# A nanobody against an actinomycete Aha1-like domain

## The starting design

The target is an Activator of Hsp90 ATPase homologue 1/2-like C-terminal domain-containing protein from Actinomycetes, and the binder is a 123-residue nanobody.

Target sequence: MTVSMPRTVEVQRRAKAAPEVVFSYFTDAARHVLWQGTEASLDPRPGGTYAVRFMDRGWIRGEFVEVDPPRRLVFTWGVEIDEEIPDGIAALLPSSTIVEVDLTPDGDGTIIHVRHSGLPGAMAEAFTDQGWNHYTDRLVILLDGADPGPDPFPEIARSRR

Starting nanobody: QVQLQESGGGLVQAGGSLRVSCAASGRSLGRVINAWFRQAPGKEREFLAAMFYRGKTFYGDSVRGRFTISRDYAKNSVDLQLDGLRPEDTAVYYCAAMRMFFMFFFDEDDFYWGQGTQVTVSS

Here is the predicted structure of the unmutated complex.
């Protein structure tokens, strides 16, 4: 009998932008889609909607829990997919996990700390770790004034046949 | 195009060790996630371990501390060292590889699977 323990993913990055600017990339739908997602519906207040279209596969869905500009966000997080996920690979139900974003001033820039907790097992941890590393790399490129280029994951999702 | 071949399975007594290996042939997949799974008769396939292209590793709860995933650069393989084996570890062990193009979730169709290698642990 296998017992699955909750897992946590943490990622830390430094960006050149001030905390107020970084915060807006998590809470402003037009800015969010520059680094993650193709559409977003974000109402950044406790109980407000957190929804980000993930490729042509589904939605990241949750709701904001804490919104403390420019320093801290907490929102719930899960995946609502358009298609069934294969057996043996954990699916994250909508709003089933917690993301905490803490922004700490660092000179002219910001230390971005993302903690994603409540993950239901090792596969969820592995793919969530991959996701945050990829998307926070893209976010930092943007915040540092460069172009991260097209996100290859949306194209791969559409052509996965 | 990409073919995965497991090796190193066999019969071992409880408490013993085995090393299973996964070699890839065919086109390079670039940045990949390499993973090991197992399936015992009558059970669902179970995730054991994964290694990302940057070397970060993840383990299932049932095998944490007993199994170790590593890359053998000389053999160009991804290996799973199986220590402290128990009769409950008896299964077919499968390696799998997936291109690192999926974030937060994945589709079985994006995995390349090996044929499996039998590990049998006797009392």
């Amino acid at each position: 009998m296998t017992v699955s323990m909750p897992r946590t993913v943490e990622v830390q990055r430094r960006a050149k932008a001030a905390p107020e600017v970084v915060f807006s990339y998590f809470t402003d739908a037009a800015r969010h889609v520059l680094w993650q997602g193709t559409e977003a519906s974000l109402d950044p207040r406790p109980g407000g909607t957190y929804a980000v279209r993930f490729m042509d596969r589904g939605w990241i869905r949750g709701e904001f829990v804490e919104v403390d500009p420019p320093r801290r966000l907490v929102f719930t997080w899960g995946v609502e997919i358009d298609e069934e996920i294969p057996d043996g690979i954990a699916a994250l139900l909508p709003s089933s996990t917690i993301v905490e974003v803490d922004l700490t001033p660092d000179g002219d820039g910001t230390i971005i700390h993302v903690r994603h907790s409540g993950l239901p097992g090792a596969m969820a941890e592995a793919f969530t770790d991959q996701g945050w590393n990829h998307y926070t790399d893209r976010l930092v490129i943007l915040l540092d004034g460069a172009d991260p280029g097209p996100d290859p994951f949306p194209e791969i999702a559409r052509s996965r046949r | 195009q990409v073919q995965l071949q497991e090796s190193g399975g066999g019969l071992v007594q409880a408490g013993g060790s085995l090393r299973v290996s996964c070699a890839a042939s065919g086109r390079s997949l670039g940045r990949v996630i390499n993973a090991w799974f197992r399936q015992a008769p009558g059970k669902e396939r179970e995730f054991l371990a994964a290694m990302f292209y940057r070397g970060k590793t993840f383990y299932g709860d049932s095998v944490r501390g007993r199994f170790t995933i590593s890359r053998d650069y000389a053999k160009n393989s991804v290996d799973l060292q199986l220590d402290g084996l128990r009769p409950e570890d008896t299964a077919v062990y499968y390696c799998a590889a997936m291109r690192m193009f999926f974030m937060f979730f994945f589709d079985e169709d994006d995995f390349y699977w090996g044929q499996g290698t039998q590990v049998t642990v006797s009392s």

Numbering runs sequentially along each chain rather than following an antibody scheme. All structures are computed, and every verdict on binding is a prediction from a scored model of the interface, not a measurement.

The nanobody lies against the target helix spanning A122 to Y135. Its framework residues F37 and F47 cover target M123, while CDR2 residues F52 and F58 rest farther along the helix. Binder K56 and D61 form salt bridges with target D129 and R7, respectively. The greasy CDR3 reaches between this helix and neighboring strands, placing F104 among target F54, W77, W132 and Y135.

Each round makes one or more swaps in the reference, the best design so far.

## Round 1: F58V + Y59W + M100D + F104S

Together these swaps are predicted to be harmful, and no reliable pose emerges. In the reference, binder F58 lies on the helix, the backbone of Y59 hydrogen-bonds to target R7, M100 touches target Q130, and F104 sits among aromatic rings. Serine would leave that last site underfilled, but no swap can be blamed individually.

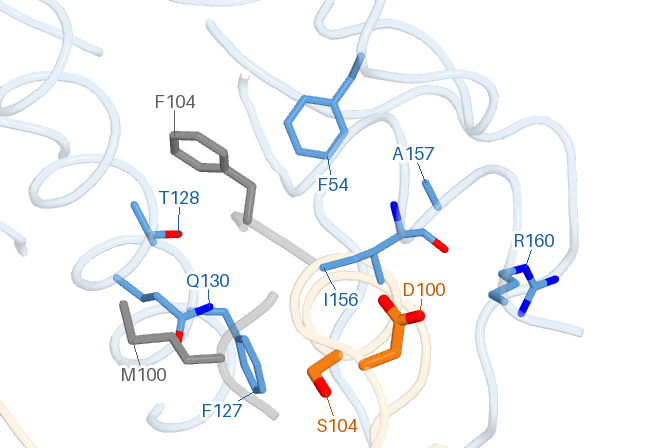
F104S and M100D near target F54, F127 and Q130, with the variant laid onto the earlier pose, old side chains in gray, new ones in orange and target residues in blue. Throughout, dashed lines are the polar contacts of just the one model drawn; the text goes by what most predictions agree on, which may be fewer bonds.

## Round 2: F58W + Y59W + F101E + F105G

Predicted affinity is far lower with this combination. Binder F101 loses the ring that meets target F153 and I156, F105 loses the one that meets target F54 and V79, and two CDR2 side chains grow. The model cannot place the variant with confidence, so the cause remains open.

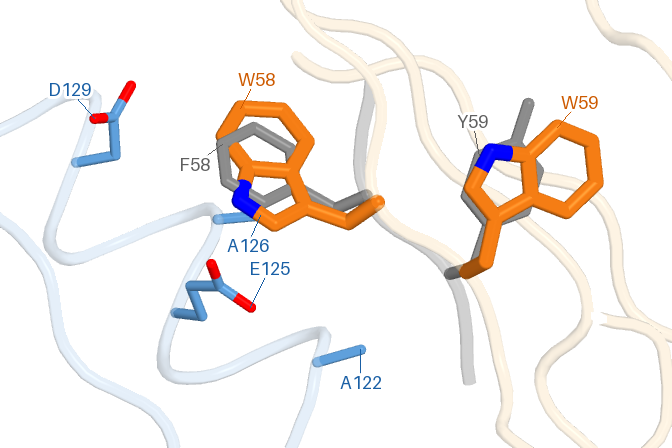
F58W and Y59W beside target A122, E125, A126 and D129.

## Round 3: F105V

This swap is predicted to be harmless but brings no gain. Phenylalanine at this CDR3 position touches target F54, R57, V79 and I81, whereas valine touches I89. The new hydrophobic contact may offset those given up. The reference stays.

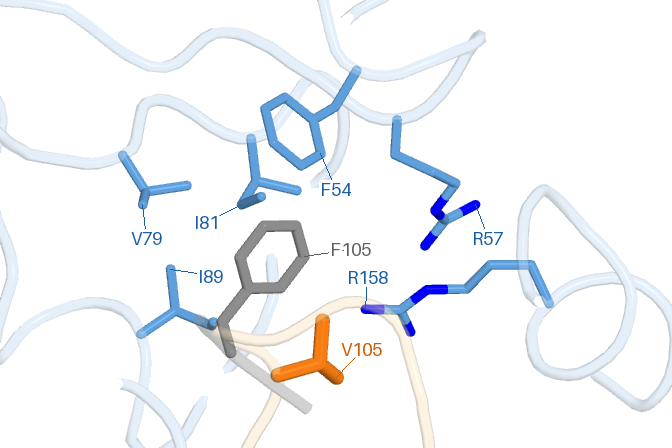
F105V with target F54, R57, V79, I81 and I89.

## Round 4: F102I

Predicted affinity is essentially unchanged, so the swap is not kept. Binder F102 rests on target R57 and makes a backbone hydrogen bond to Q130, while isoleucine only grazes target Q130 and F153. Binder D107 may compensate, gaining a salt bridge to target R57 and a contact with I89.

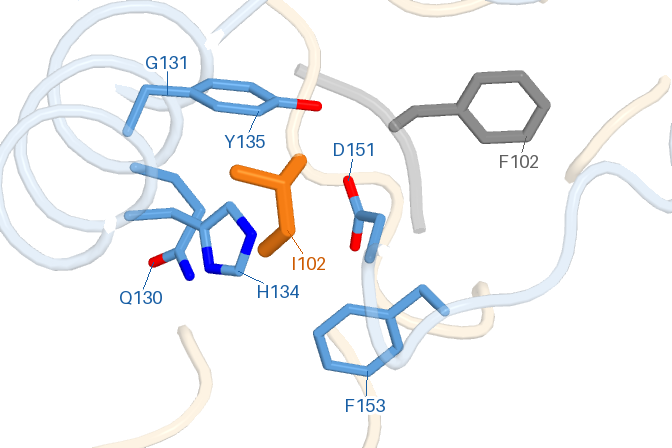
F102I near target Q130, H134 and F153, with the old binder laid onto the new pose.

## Round 5: F58L

This single swap is predicted to destabilize the complex severely, leaving no dependable pose. Binder F58 spans target E125, A126 and D129. Alanine's small side chain leaves a shallow patch on a helix, which a flat ring can cover broadly. Leucine is also hydrophobic, so the loss probably reflects shape and reach.

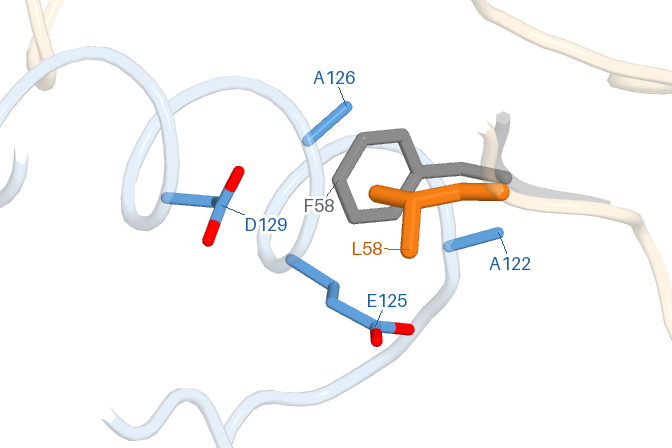
F58L beside target E125, A126 and D129.

## Round 6: F58R + F105V + D107M

The variant is inferior by the score and cannot be positioned reliably. Arginine might seem suited to the acidic target residues E125 and D129, but it replaces the ring over A126. D107M also removes the charge that pairs with target R160. Since F105V alone is tolerated, suspicion falls on the other two swaps.

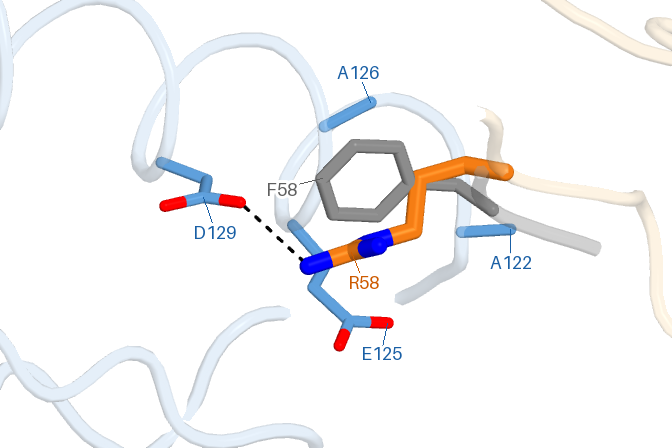
F58R beside target E125, A126 and D129.

## Round 7: F105G

Predicted affinity is probably lower, though the result is uncertain. Glycine scarcely reaches target R57 and I81. Binder F104 picks up target V79, but F101 loses target F153 and I156. Taken with the tolerated valine, this suggests that position 105 benefits from some hydrophobic bulk, or from a backbone less flexible than glycine's.

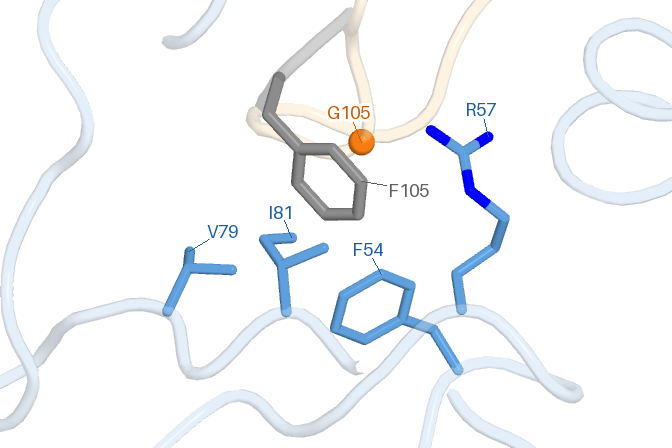
F105G with target F54, R57, V79 and I81.

## Round 8: M100P

Proline here is predicted to boost binding, and the variant becomes the reference. The CDR3 methionine touches target Q130, whereas proline meets target F153 and the pose shifts. Binder F102 gains target Y135 and M103 gains target W77, although F102 gives up its hydrogen bond to Q130. Proline restricts the backbone and may favor a loop shape that seats these neighbors against the target's aromatic residues.

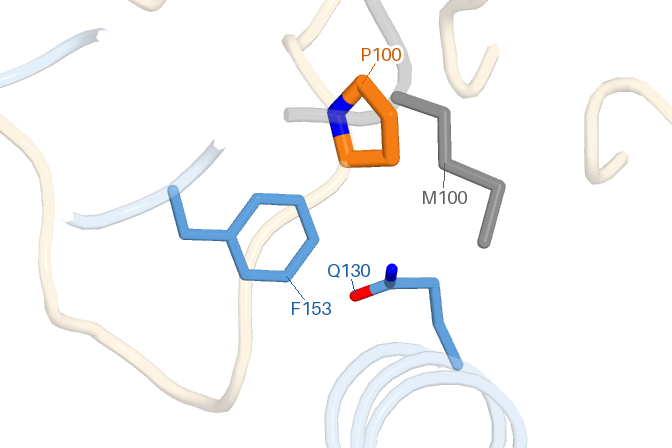
M100P with target Q130 and F153.

## Round 9: R99Y + D110T + F111W

These CDR3 swaps are predicted to diminish binding sharply. Binder D110 forms a salt bridge with target R160, while threonine finds no lasting partner. R99Y removes a positive charge near that arginine but barely reaches target I156. Tryptophan at 111 contacts target M123 and F127 instead of I89. The pose also moves, so the missing bridge is only one plausible cause.

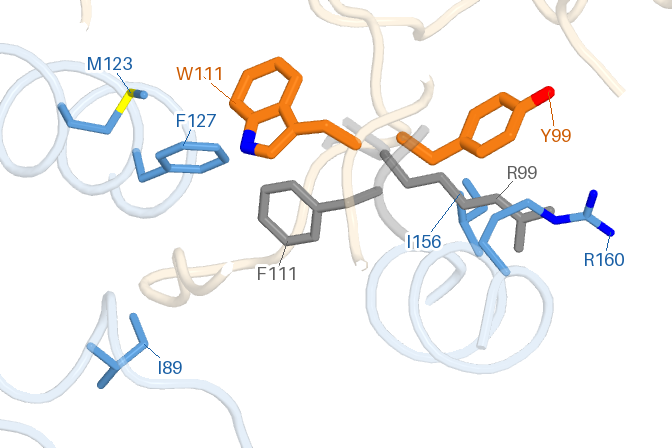
F111W and R99Y among target I89, M123, F127, I156 and R160.

## Round 10: K56R + M98I + F104Y + E108R

This set is predicted to stabilize the complex, and all four swaps carry forward. Binder R56 preserves the salt bridge to target D129, and I98 preserves the contact with target F127.

The other two add interactions. In the reference, binder F104 now lies against target V79, L92 and F127. Tyrosine touches target V79, I89, A90, L92, M123 and A124 and hydrogen-bonds to the backbone of A90. A ring with a polar tip suits a greasy pocket that offers a backbone partner. Binder E108 has no steady contact, whereas arginine pairs with target E84. Either change could contribute, but neither is tested alone.

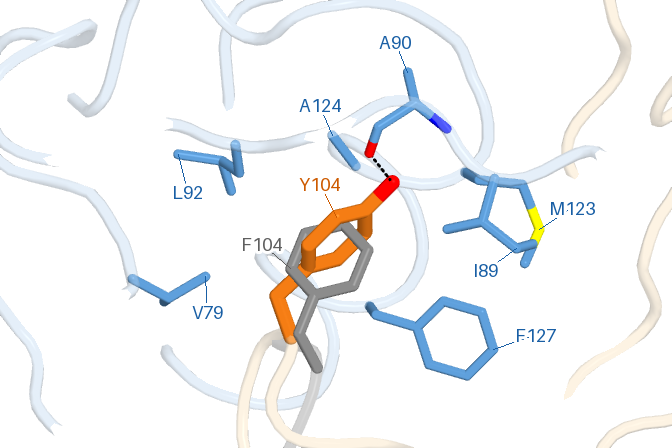
F104Y among target V79, I89, A90, L92, M123 and A124.

## Round 11: F58S + F102G + M103K

The result is far inferior by the score, with no trustworthy pose. Serine removes the binder's ring over target A126, and glycine removes the one against target F54, Y135 and F153. Lysine brings a charge to where methionine meets target W77 and W132. Each is a plausible liability.

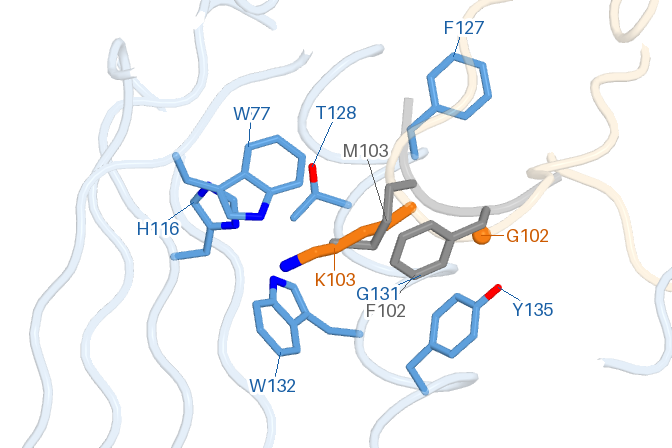
M103K and F102G near target W77, G131, W132 and Y135.

## Round 12: Y104D + F105V + D110Y

Predicted affinity is much lower for this trio. The pose shifts, and residue 104 leaves its pocket for target P152 and F153, consistent with the cost of burying aspartate. Valine at 105 merely brushes target E155, where phenylalanine lies along target R57 to I60. Tyrosine at 110 touches target R57 but cannot form the salt bridge. The earlier tolerance of F105V need not hold in this changed loop.

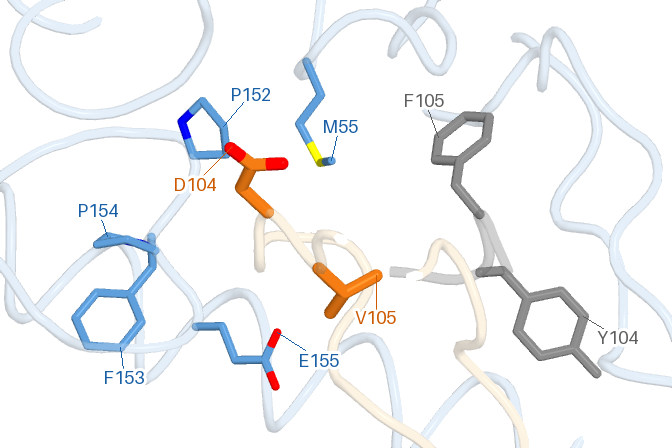
Y104D and F105V near target P152, F153 and E155, with the old binder laid onto the new pose.

## Round 13: R31D + V32Y + F101L

The combination is predicted to be helpful and becomes the reference. Neither new CDR1 residue makes a steady contact. In CDR3, F101 touches target F127, whereas leucine nestles against target F153, I156 and A157 and makes a backbone hydrogen bond to Q130. Binder F102 gains a backbone hydrogen bond with target G131, and M103 reaches target I60. A better-seated loop is a reasonable explanation, though the CDR1 swaps may act indirectly.

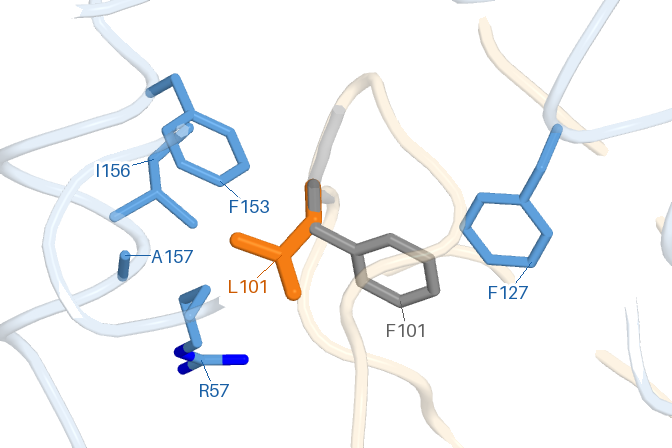
F101L with target F127, F153, I156 and A157.

## Round 14: Y32F + F102H + D107R + F111E

These swaps are predicted to destabilize the complex. Histidine at 102 makes only glancing contacts, losing phenylalanine's packing on target H134 and P152 and its backbone bond with G131. Arginine at 107 trades a salt bridge with target R160 for one with target D56, but sits near the positive target R57. Glutamate at 111 abandons target P86 and I89, and position 32 still has no partner. Lost packing may outweigh the new polar contacts.

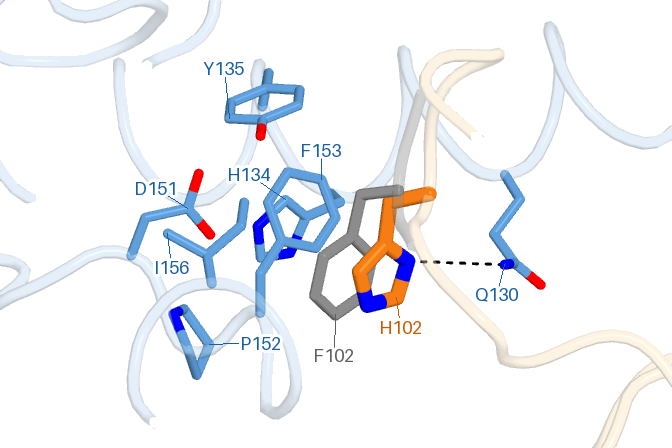
F102H near target Q130, H134, P152 and F153.

## Round 15: F58L + F102W + D110W

This variant is predicted to be very harmful to binding and has no convincing pose. It enlarges binder residue 102 beside the target helix and removes D110's salt bridges to target R57 and R160. Because F58L alone causes a large predicted loss in the starting design, little can be learned about either tryptophan.

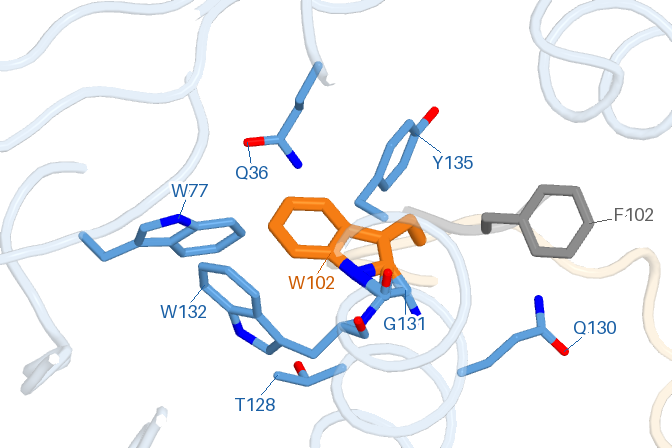
F102W near target W77, Q130, G131 and Y135.

## Round 16: F58I + P100K + D110N

Predicted affinity is lower here. Isoleucine at 58 touches target A122 and A126 but misses E125 and D129, and binder Y59 loses its hydrogen bond to target R7. Lysine at 100, like the proline in this reference, makes little contact, but it frees the backbone. Asparagine at 110 replaces the salt bridges with a hydrogen bond to target R57. Any of these could contribute.

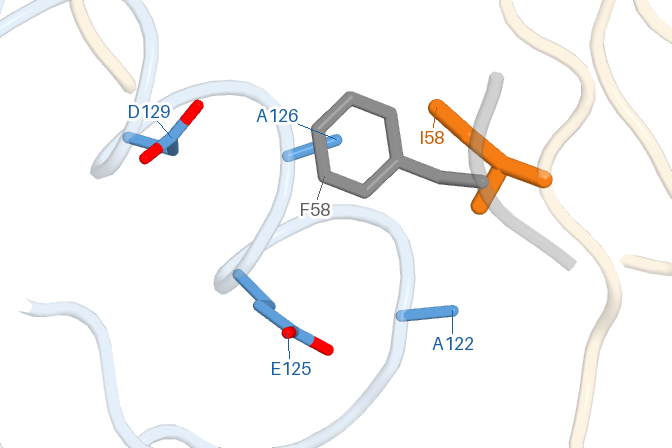
F58I beside target A122, E125, A126 and D129.

## Round 17: D110N

On its own, this swap is predicted to diminish binding. Binder D110 bridges target R57 and R160, while the similarly sized but neutral asparagine only hydrogen-bonds to R57. Binder L101 and F102 also lose target I156 and P152, respectively. The negative charge therefore appears to matter, and its removal may explain some or all of the previous round's loss.

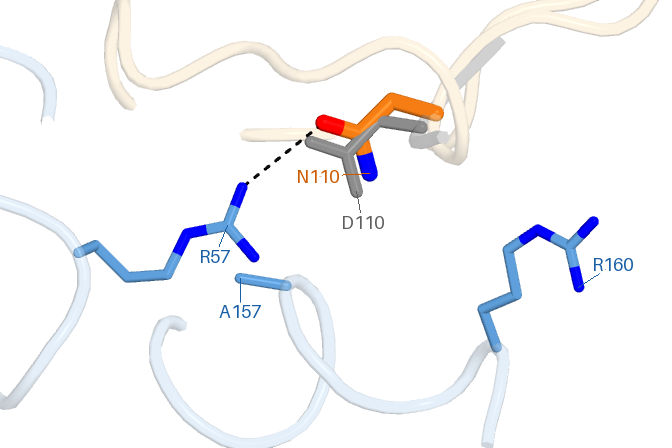
D110N with target R57, A157 and R160.

## Round 18: M103A

The swap is predicted to be neutral and is not adopted. Binder M103 touches target F54, I60, W77, Y135 and F153, while alanine retains only F54. Binder F102 gains target F153, but the contacts do not really explain why so much packing is dispensable.

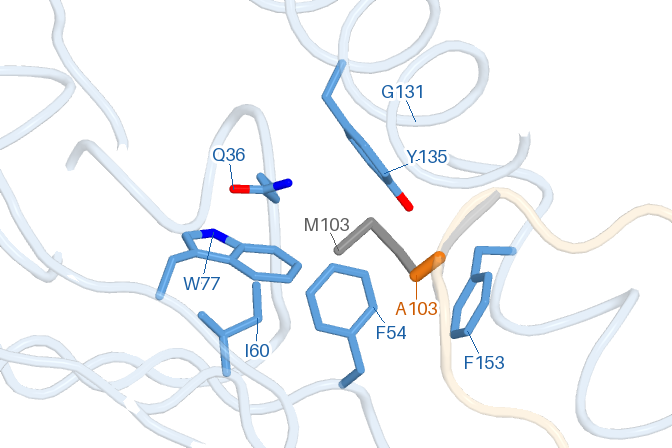
M103A among target F54, I60, W77, Y135 and F153.

## The final design

The best design is the one from round 13, carrying R31D + V32Y + K56R + M98I + M100P + F101L + F104Y + E108R. Its interface is modeled with confidence, and its predicted affinity is far higher than that of the start.

Final nanobody: QVQLQESGGGLVQAGGSLRVSCAASGRSLGDYINAWFRQAPGKEREFLAAMFYRGRTFYGDSVRGRFTISRDYAKNSVDLQLDGLRPEDTAVYYCAAIRPLFMYFFDRDDFYWGQGTQVTVSS

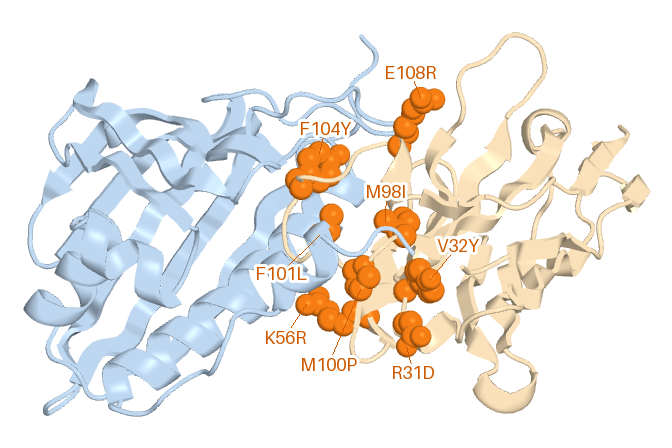
The whole final complex, with the target in pale blue, the binder in pale orange and side chains that differ from the start as orange spheres.

## What this target wants

The predictions favor a binder that covers the target helix with aromatic rings and sets a hydrophobic CDR3 beside it. Phenylalanine is preferred at binder position 58, over target A126. Every variant replacing it fares worse, although only leucine is tested alone. Nearby, a positive residue at 56 pairs with target D129.

In CDR3, the clearest single-swap evidence favors proline at 100, probably for loop shape, and aspartate at 110, between target R57 and R160. Combined swaps support leucine at 101, against target F153 and I156, and tyrosine at 104, in the pocket by target A90. Phenylalanines at 106 and 111 cover target P86 and I89. Positions 102, 103 and 105 each tolerate a smaller nonpolar residue in the design where it is tested alone.

The predictions argue against replacing the ring at 58, neutralizing 110 and, less firmly, putting glycine at 105. Charges at the hydrophobic positions 101, 103, 104 and 111 also look unfavorable, though that evidence comes entirely from combined swaps.